Q: What are the target and the starting binder?

A: The target is an ester cyclase from an unclassified Haladaptatus, possibly just one domain of it: MAIQSPTTENKQLARRFFEEVLSEKNFDLIDDLFAETYTHHDAESGRELHGRREFRKLLTEFTTAFPDVNMTIHDQLADDDHVVTRLTMTGTQTGPFGDMDATGKSVSIDGIVEHRVKNGKIVEGFPQWDMLGMMRQVGVVPDELAD

The starting design is a 65-residue minibinder: MKLSELVSKYRTEQLKKARDVLKKFLKINAEGGNINKNTKIAEIFLRFIESYLKSQEKIEKRRKK

Predicted complex (target, then binder):
């Protein structure tokens, strides 16, 4: 059995979150992948969450709003205890999410998510999703206002 | 430079771009007298982005000390 480097293990933890928990809906894995003290920092939704319980509520709300969500990973970079995943989220918004009512529209949103790992578990997360792009795709903001 | 620092700079720059677009959208609609569900959603996101950017300025000041 080959021993993986710490950065390879950290990349795999983040990959399992996006692919197994979110895309495949294996929510039982949250306790395996995330520390009890997990802190989630989401500037664009105003969500700063503490602990696995609050994070699970967010994930339940998200996957209820986008029941067909799928995450496609394009790249991962890692150093020391940090891993960054570049990916695309696709889904159809059939339920409310935060302040947005269900739109029935399909979206394809790019994101860069940073995770910090300690003792084999994710302890901190810094998602950055193209929420302006989402607002354009669901019709909140017109495309012609691009900077 | 550490990966976390690079990503933080990238994130900040992307949020500044979104802020500018949202400000422009809200200004155009305010000048037209348009207050609706879409402008309210945009205003909420703009508030969150500005709060985040302000907090990142404080963090950057601390790191330079």
């Amino acid at each position: 059995m080959a021993i993986q480097s710490p950065t390879t293990e950290n990349k795999q933890l983040a990959r399992r979150f996006f692919e197994e928990v979110l895309s495949e809906k294996n929510f039982d894995l949250i306790d395996d992948l995330f520390a009890e003290t997990y802190t989630h920092h989401d500037a664009e939704s105003g969500r700063e969450l503490h602990g696995r319980r609050e994070f699970r509520k967010l994930l339940t709300e998200f996957t209820t709003a986008f029941p067909d969500v799928n995450m496609t990973i394009h790249d991962q970079l890692a150093d020391d205890d940090h891993v960054v995943t570049r990916l695309t989220m696709t889904g159809t918004q059939t339920g409310p999410f935060g302040d947005m009512d269900a739109t029935g529209k399909s979206v394809s949103i790019d994101g860069i998510v940073e995770h910090r790992v300690k003792n084999g578990k994710i302890v901190e997360g810094f998602p950055q999703w193209d929420m302006l792009g989402m607002m354009r795709q669901v019709g909140v903001v017109p495309d012609e206002l691009a900077d | 430079m550490k990966l976390s620092e690079l990503v933080s700079k990238y994130r900040t720059e992307q949020l500044k771009k979104a802020r500018d677009v949202l400000k422009k959208f809200l200004k155009i609609n305010a000048e037209g007298g348009n207050i609706n569900k879409n402008t309210k959603i945009a205003e909420i996101f703009l508030r969150f982005i500005e709060s985040y950017l302000k907090s990142q300025e404080k963090i950057e000041k601390r790191r330079k000390k």

Q: Where does the binder sit?

A: Its first helix runs from the target's strands, around Val84, Ile112 and Glu114, past helical Leu132 and Met135 to a loop bearing Val141 and Leu145. Its second helix meets target loops near Ser45, Asp99 and Val140. All structures and binding effects here are computed, not measured. Mutations are always in the binder, and each mutant is compared with the parent, the best design so far.

Q: Ser4, in the first helix, rests against target His82. Estimate whether Ser4→Asn improves, impairs or maintains binding.

A: It likely maintains binding. Asn4 also lies against His82, so one small polar group seems to serve as well as the other. The parent is unchanged.

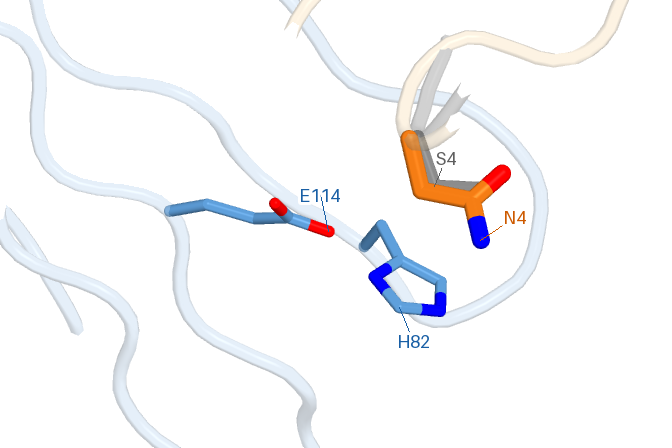
Ser4→Asn near target His82 and Glu114, with the old side chain gray, the new one orange and target residues blue. In every panel, a dashed line is a polar contact in that particular model; the text goes by what most predictions agree on, which may be fewer bonds.

Q: Ala18, midway along that helix, touches target Leu132. Suppose Ala18→Gln were introduced. What would happen to binding?

A: It is predicted to improve, and this mutant becomes the parent. Gln18 keeps the Leu132 contact and hydrogen-bonds to the backbone of target Trp129 and Leu132. Its amide probably satisfies main-chain groups that a methyl can neither reach nor pair with.

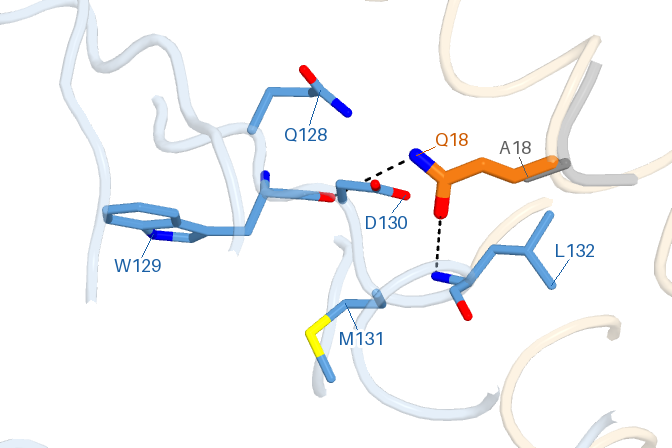
Ala18→Gln beside target Gln128 through Leu132.

Q: Phe25, later in the first helix, lies against target Val141, Pro142 and Leu145. Is predicted binding better after Phe25→Val, or not?

A: Not. It's far worse, so Phe25 stays. Val25 reaches only Val141, and is probably too short to cover this hydrophobic patch.

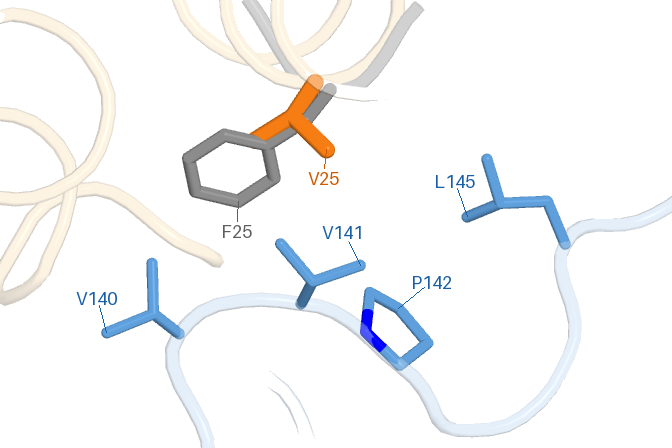
Phe25→Val with target Val140, Val141, Pro142 and Leu145.

Q: Tyr10 touches target Ile112, Gln14 touches target Gln128, and Lys37 forms a salt bridge with target Asp101. Comment on whether combining Tyr10→Arg, Gln14→Arg and Lys37→Ala favours or disfavours binding.

A: The prediction is that it disfavours binding, and the set is dropped. Arg14 pairs with target Glu44 and hydrogen-bonds to Gln128, but Arg10 and Ala37 have no stable partners. Binder Gln18 also trades its backbone bonds for one to target Asp130. The losses may outweigh the gains, though no single mutation can be blamed.

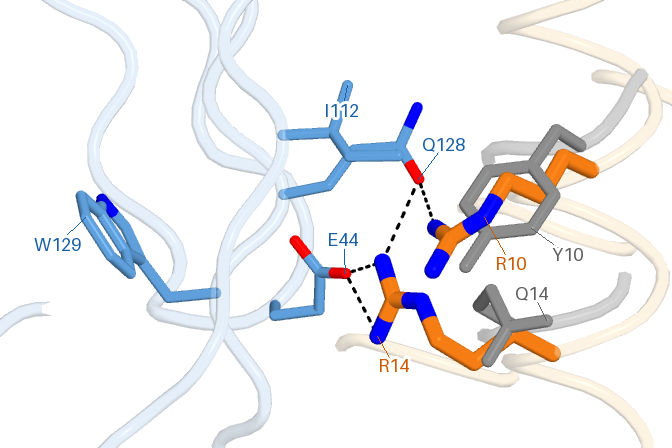
Gln14→Arg and Tyr10→Arg with target Glu44, Ile112, Gln128 and Trp129.

Q: Phe48, in the second helix, covers target Ser45 and Gly46. How would Phe48→Leu affect binding?

A: It likely maintains it, and the parent stands. Leu48 shifts onto target Glu44 and Ser45, suggesting that this polar loop has no particular need for a ring.

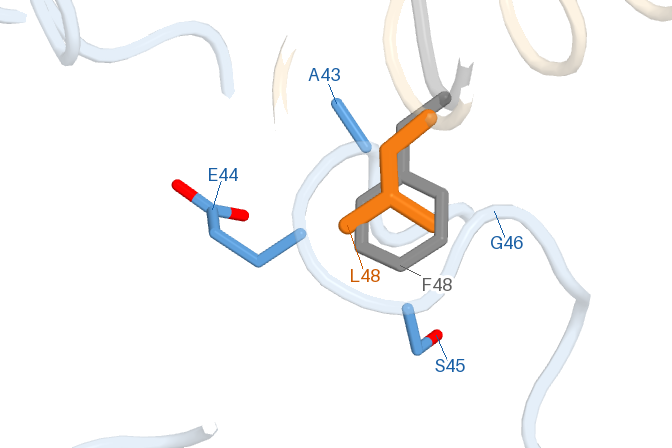
Phe48→Leu against target Ala43 through Gly46.

Q: Suppose Phe25→Leu were introduced at the patch formed by target Val141, Pro142 and Leu145. What would happen?

A: Binding would probably weaken greatly, so Phe25 remains. Leu25 touches the same residues, and the contacts alone don't explain the drop. Together with the valine result, it hints that the ring's size and flat shape matter.

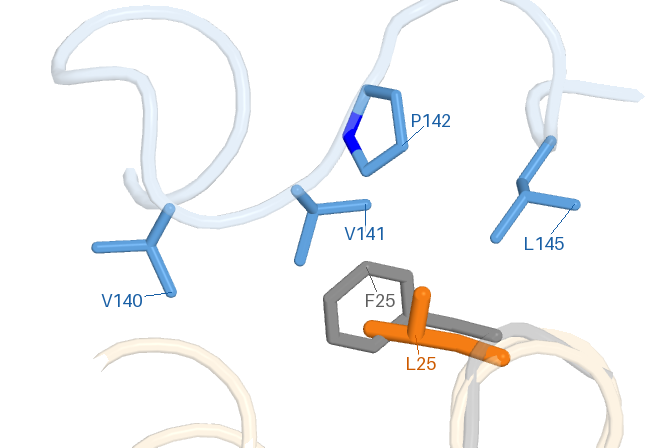
Phe25→Leu with target Val140, Val141, Pro142 and Leu145.

Q: Arg11 pairs with target Glu114 and touches Phe126 and Gln128. Leu15 meets target Ala43, and Phe48 covers that same loop. Is binding better after Arg11→Phe, Leu15→Phe and Phe48→Leu?

A: No, it is predicted to be much worse, and none is kept. Phe11 lies against target Ile112 and Gln128 with no salt bridge, Phe15 meets Gln128 and Met131, and Leu48 touches Glu44. Leu48 alone was neutral, so suspicion falls on the other mutations, particularly the loss of arginine beside an acid.

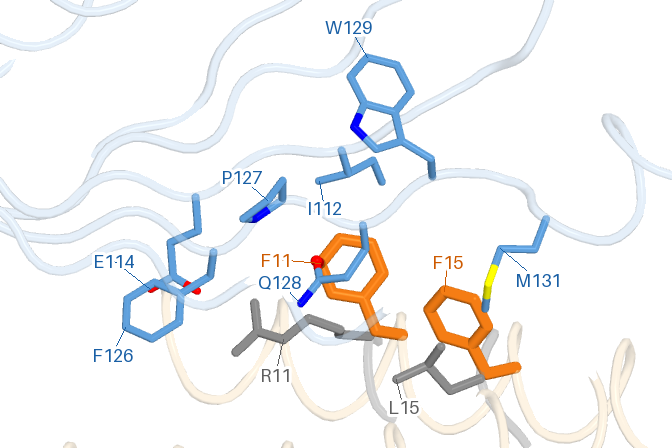
Arg11→Phe and Leu15→Phe near target Ile112, Glu114, Phe126 through Trp129, and Met131.

Q: Comment on whether Ser4→Ala, next to target His82, favours or disfavours binding.

A: It is expected to do neither, so the parent stands. Ala4 still touches His82, and the serine hydroxyl seems dispensable.

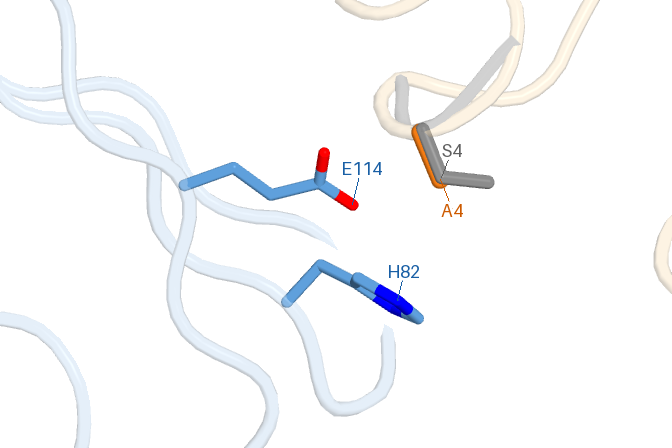
Ser4→Ala near target His82 and Glu114.

Q: Ile28 grazes target Leu145 and Ala146, Ala42 brushes target Met135, and Phe45 rests on target Met131 and Met135. Estimate the effect of Ile28→Leu, Ala42→Lys and Phe45→Leu together.

A: They likely impair binding severely and are discarded. The mutant can't be placed reliably on the target, so its contacts are unknown. Losing a ring from the methionines or crowding position 42 could each contribute.

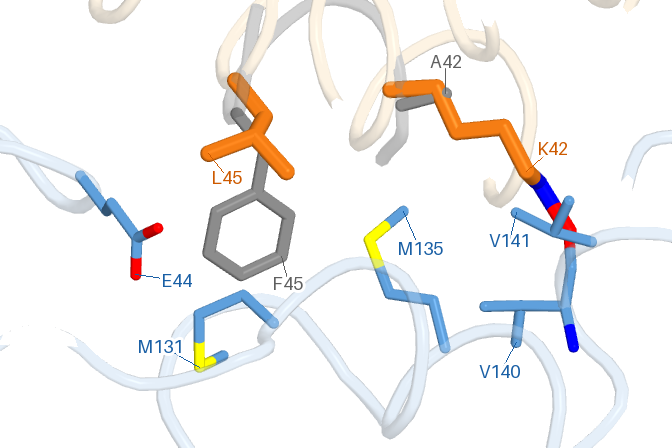
Phe45→Leu and Ala42→Lys with target Glu44, Met131, Met135, Val140 and Val141.

Q: Suppose Arg11→Lys were introduced, where arginine meets target Glu114, Phe126 and Gln128. What would happen?

A: Binding would probably weaken sharply, so Arg11 stays. Lys11 touches target Ile112 and Gln128 and hydrogen-bonds to Phe126 and Gln128, but misses Glu114. Binder Gln18 loses its backbone bonds too. Positive charge alone seems insufficient; arginine's reach and flat guanidinium group may be needed.

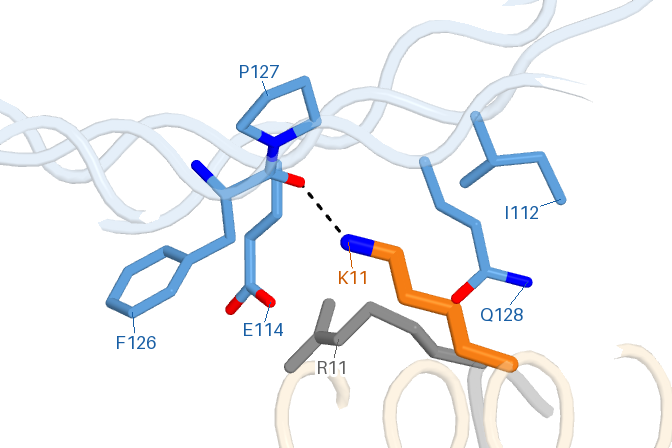
Arg11→Lys with target Ile112, Glu114 and Phe126 through Gln128.

Q: Binder Ile44, in the second helix, lies against target Asp99. Is binding better after Ile44→Lys, or not?

A: Better, according to the prediction, and this is the new parent. Lys44 forms a salt bridge with Asp99, probably a more suitable partner for a carboxylate than a hydrocarbon is. Binder Arg11 loses its Glu114 pairing here, so that bridge can't be arginine's whole value.

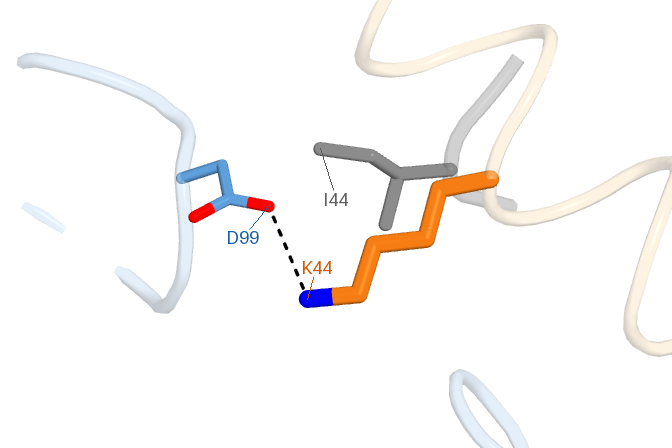
Ile44→Lys beside target Asp99.

Q: Arg11 now hydrogen-bonds to the backbone of target Phe126 and touches Gln128. Does Arg11→Asp favour or disfavour binding?

A: It is predicted to disfavour it strongly and is dropped. No trustworthy pose emerges, but a short acid would plausibly lose arginine's reach and repel target Glu114.

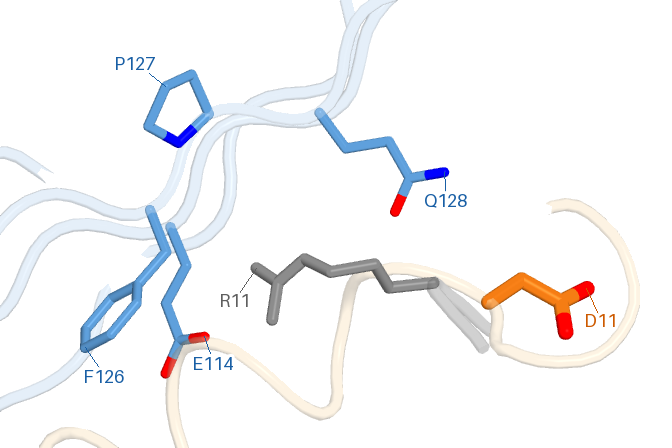
Arg11→Asp laid onto the parent's pose, with target Glu114 and Phe126 through Gln128.

Q: Leu15 now has no stable partner, Ile28 grazes target Leu145, and Phe48 covers target Ser45 and Gly46. Estimate the effect of Leu15→Phe, Ile28→Val and Phe48→Tyr.

A: They likely maintain binding, and the parent stands. Phe15 reaches target Gln128, Tyr48 adds target Glu44, and Val28 falls out of contact. These changes may be minor or may cancel. Phe15 is tolerated here, which further implicates Phe11 in the earlier combination.

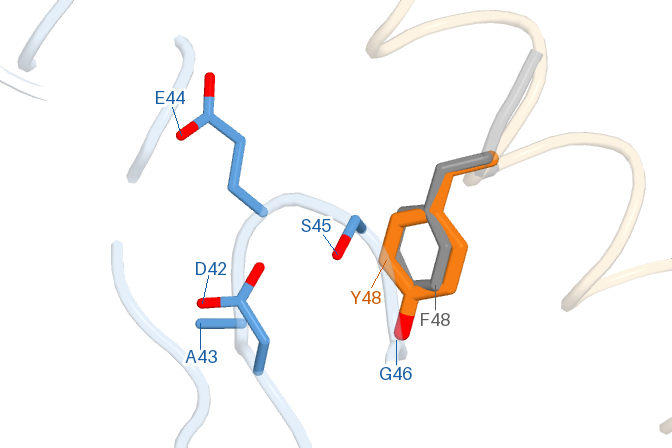
Phe48→Tyr against target Asp42 through Gly46.

Q: Asn38, early in the second helix, touches target Val140. Suppose Asn38→Val were introduced. What would happen?

A: Binding would probably weaken a great deal, so Asn38 stays. The mutant's placement is uncertain. In the starting design Asn38 hydrogen-bonds to the backbone of target Gly139, an option valine's side chain lacks, but that explanation is tentative.

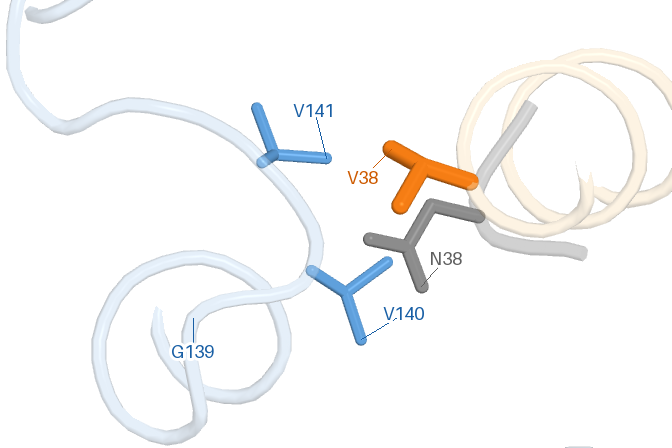
Asn38→Val with target Gly139, Val140 and Val141.

Q: Ser4 now only skims target His82 and Glu114. Is predicted binding better after Ser4→Asp?

A: No, it's worse, and Ser4 is retained. Asp4 puts negative charge near Glu114, and binder Leu3 loses its backbone bond to target Asp79. Since similarly sized asparagine was tolerated, repulsion is the likely cause.

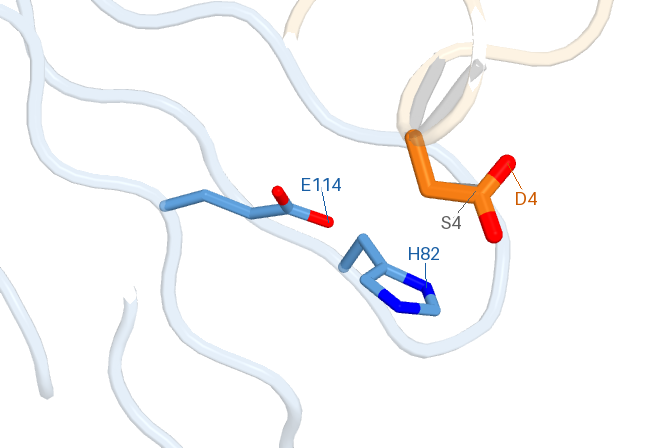
Ser4→Asp near target His82 and Glu114.

Q: Binder Ala42, in the second helix, has no lasting target contact. Comment on whether Ala42→Leu favours or disfavours binding.

A: It is expected to disfavour binding heavily, so Ala42 stays. Leu42 reaches target Val140 and Val141, while binder Phe25 loses Val141. The added bulk may displace a more valuable contact.

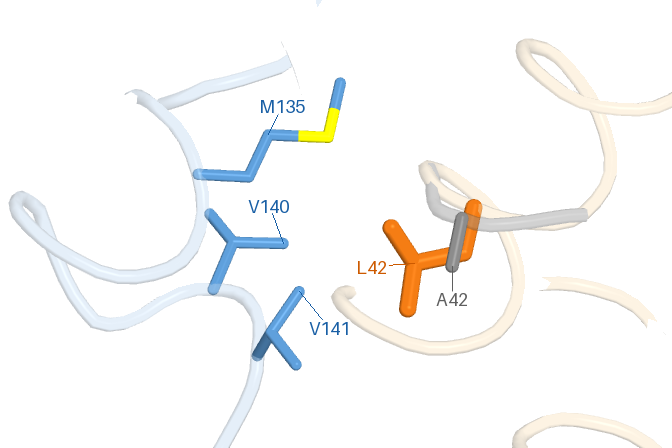
Ala42→Leu with target Met135, Val140 and Val141.

Q: Leu15 lacks a stable partner, Lys44 pairs with target Asp99, and Phe48 covers target Ser45 and Gly46. Estimate the effect of Leu15→Tyr, Lys44→Arg and Phe48→Asn.

A: They likely improve binding, and all pass into the new parent. Tyr15 touches target Ala43 and Gln128 and hydrogen-bonds to the backbone of Pro127 and Trp129. Arg44 keeps the salt bridge and also lies against Asp99. Asn48 bonds to the backbone of target Glu44, and binder Arg11 regains Glu114. New backbone bonds plausibly help, but the credit can't be divided.

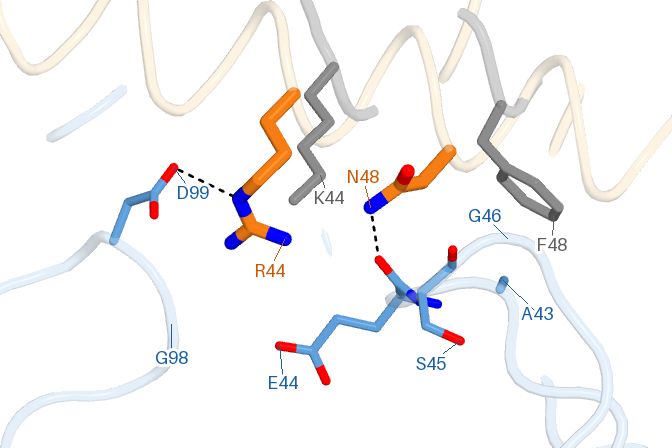
Phe48→Asn and Lys44→Arg with target Ala43 through Gly46, Gly98 and Asp99.

Q: Ile28 touches target Leu145, binder Glu43 has no stable partner, and Arg44 pairs with target Asp99. Suppose Ile28→Gln, Glu43→Arg and Arg44→Lys were introduced. What would happen?

A: Binding would probably weaken, so the parent stands. Gln28 leaves Leu145 and bonds to the backbone of target Ala146, Arg43 finds no partner, and Lys44 keeps just the salt bridge. Binder Ser51 and Tyr52 lose target Gly46 and His41, respectively. Reduced packing may be responsible, but no mutation is isolated.

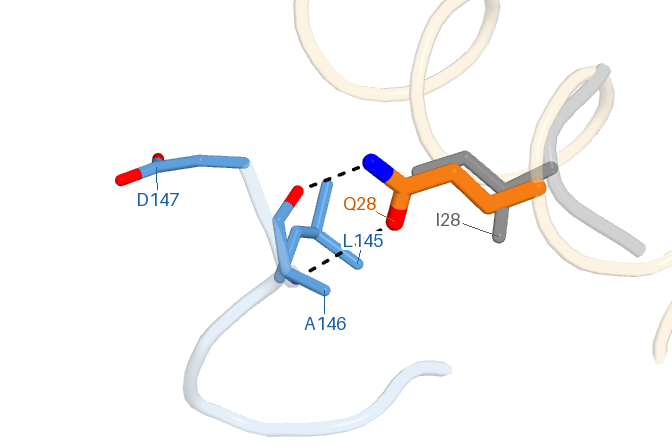
Ile28→Gln with target Leu145, Ala146 and Asp147.

Q: Val7 touches target Val84 and Glu114, Leu22 touches target Met135, and Ile59 touches target Phe126. Is binding better after Val7→Ala, Leu22→Lys and Ile59→Val?

A: No, it is predicted to be worse, and these are dropped. Ala7 loses Val84, Val59 keeps Phe126 and adds target His41, and Lys22 lies among target Leu132, Met135 and Val141. Binder Lys24 also loses its salt bridge with target Asp147. A charge in hydrophobic surroundings could be costly, though the effects aren't separable.

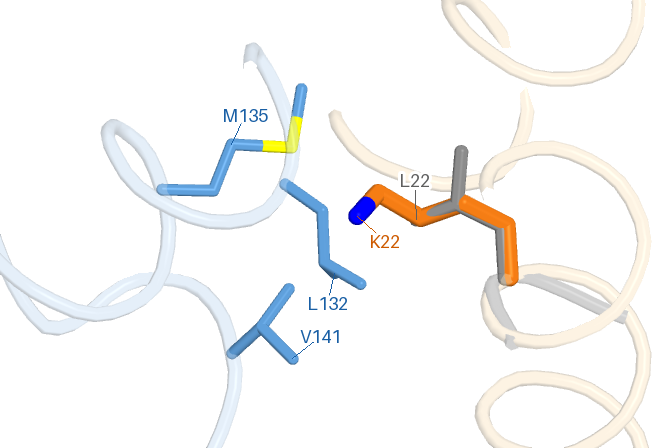
Leu22→Lys with target Leu132, Met135 and Val141.

Q: Which design is best overall?

A: The one carrying Leu15→Tyr, Ala18→Gln, Ile44→Arg and Phe48→Asn. It has a confidently modelled interface and is predicted to bind far better than the start: MKLSELVSKYRTEQYKKQRDVLKKFLKINAEGGNINKNTKIAERFLRNIESYLKSQEKIEKRRKK

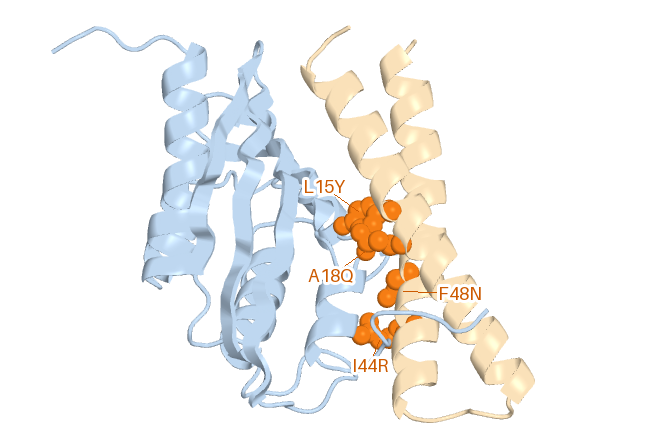
The final complex, with the target pale blue, the binder pale orange and side chains that differ from the start as orange spheres.

Q: What does this target want from a binder?

A: The predictions favour arginine at binder position 11, near target Glu114 and Phe126, and phenylalanine at 25, on the Val141, Pro142 and Leu145 patch. Even conservative replacements fare badly at both. They also favour Asn38 beside target Gly139, Gln18 bonding to the target backbone around Trp129 and Leu132, and a positive side chain at 44 facing target Asp99.

Tyr15 and Asn48 add backbone hydrogen bonds, and hydrophobic Leu22 and Phe45 cover target Met135, but the support for these comes only from combined mutations. Position 48 accepts several side chains, and position 4 accepts small neutral ones.

The predictions argue against acids at binder positions 4 and 11, near target Glu114, and against bulk at 42, where a new contact seems to cost a better one.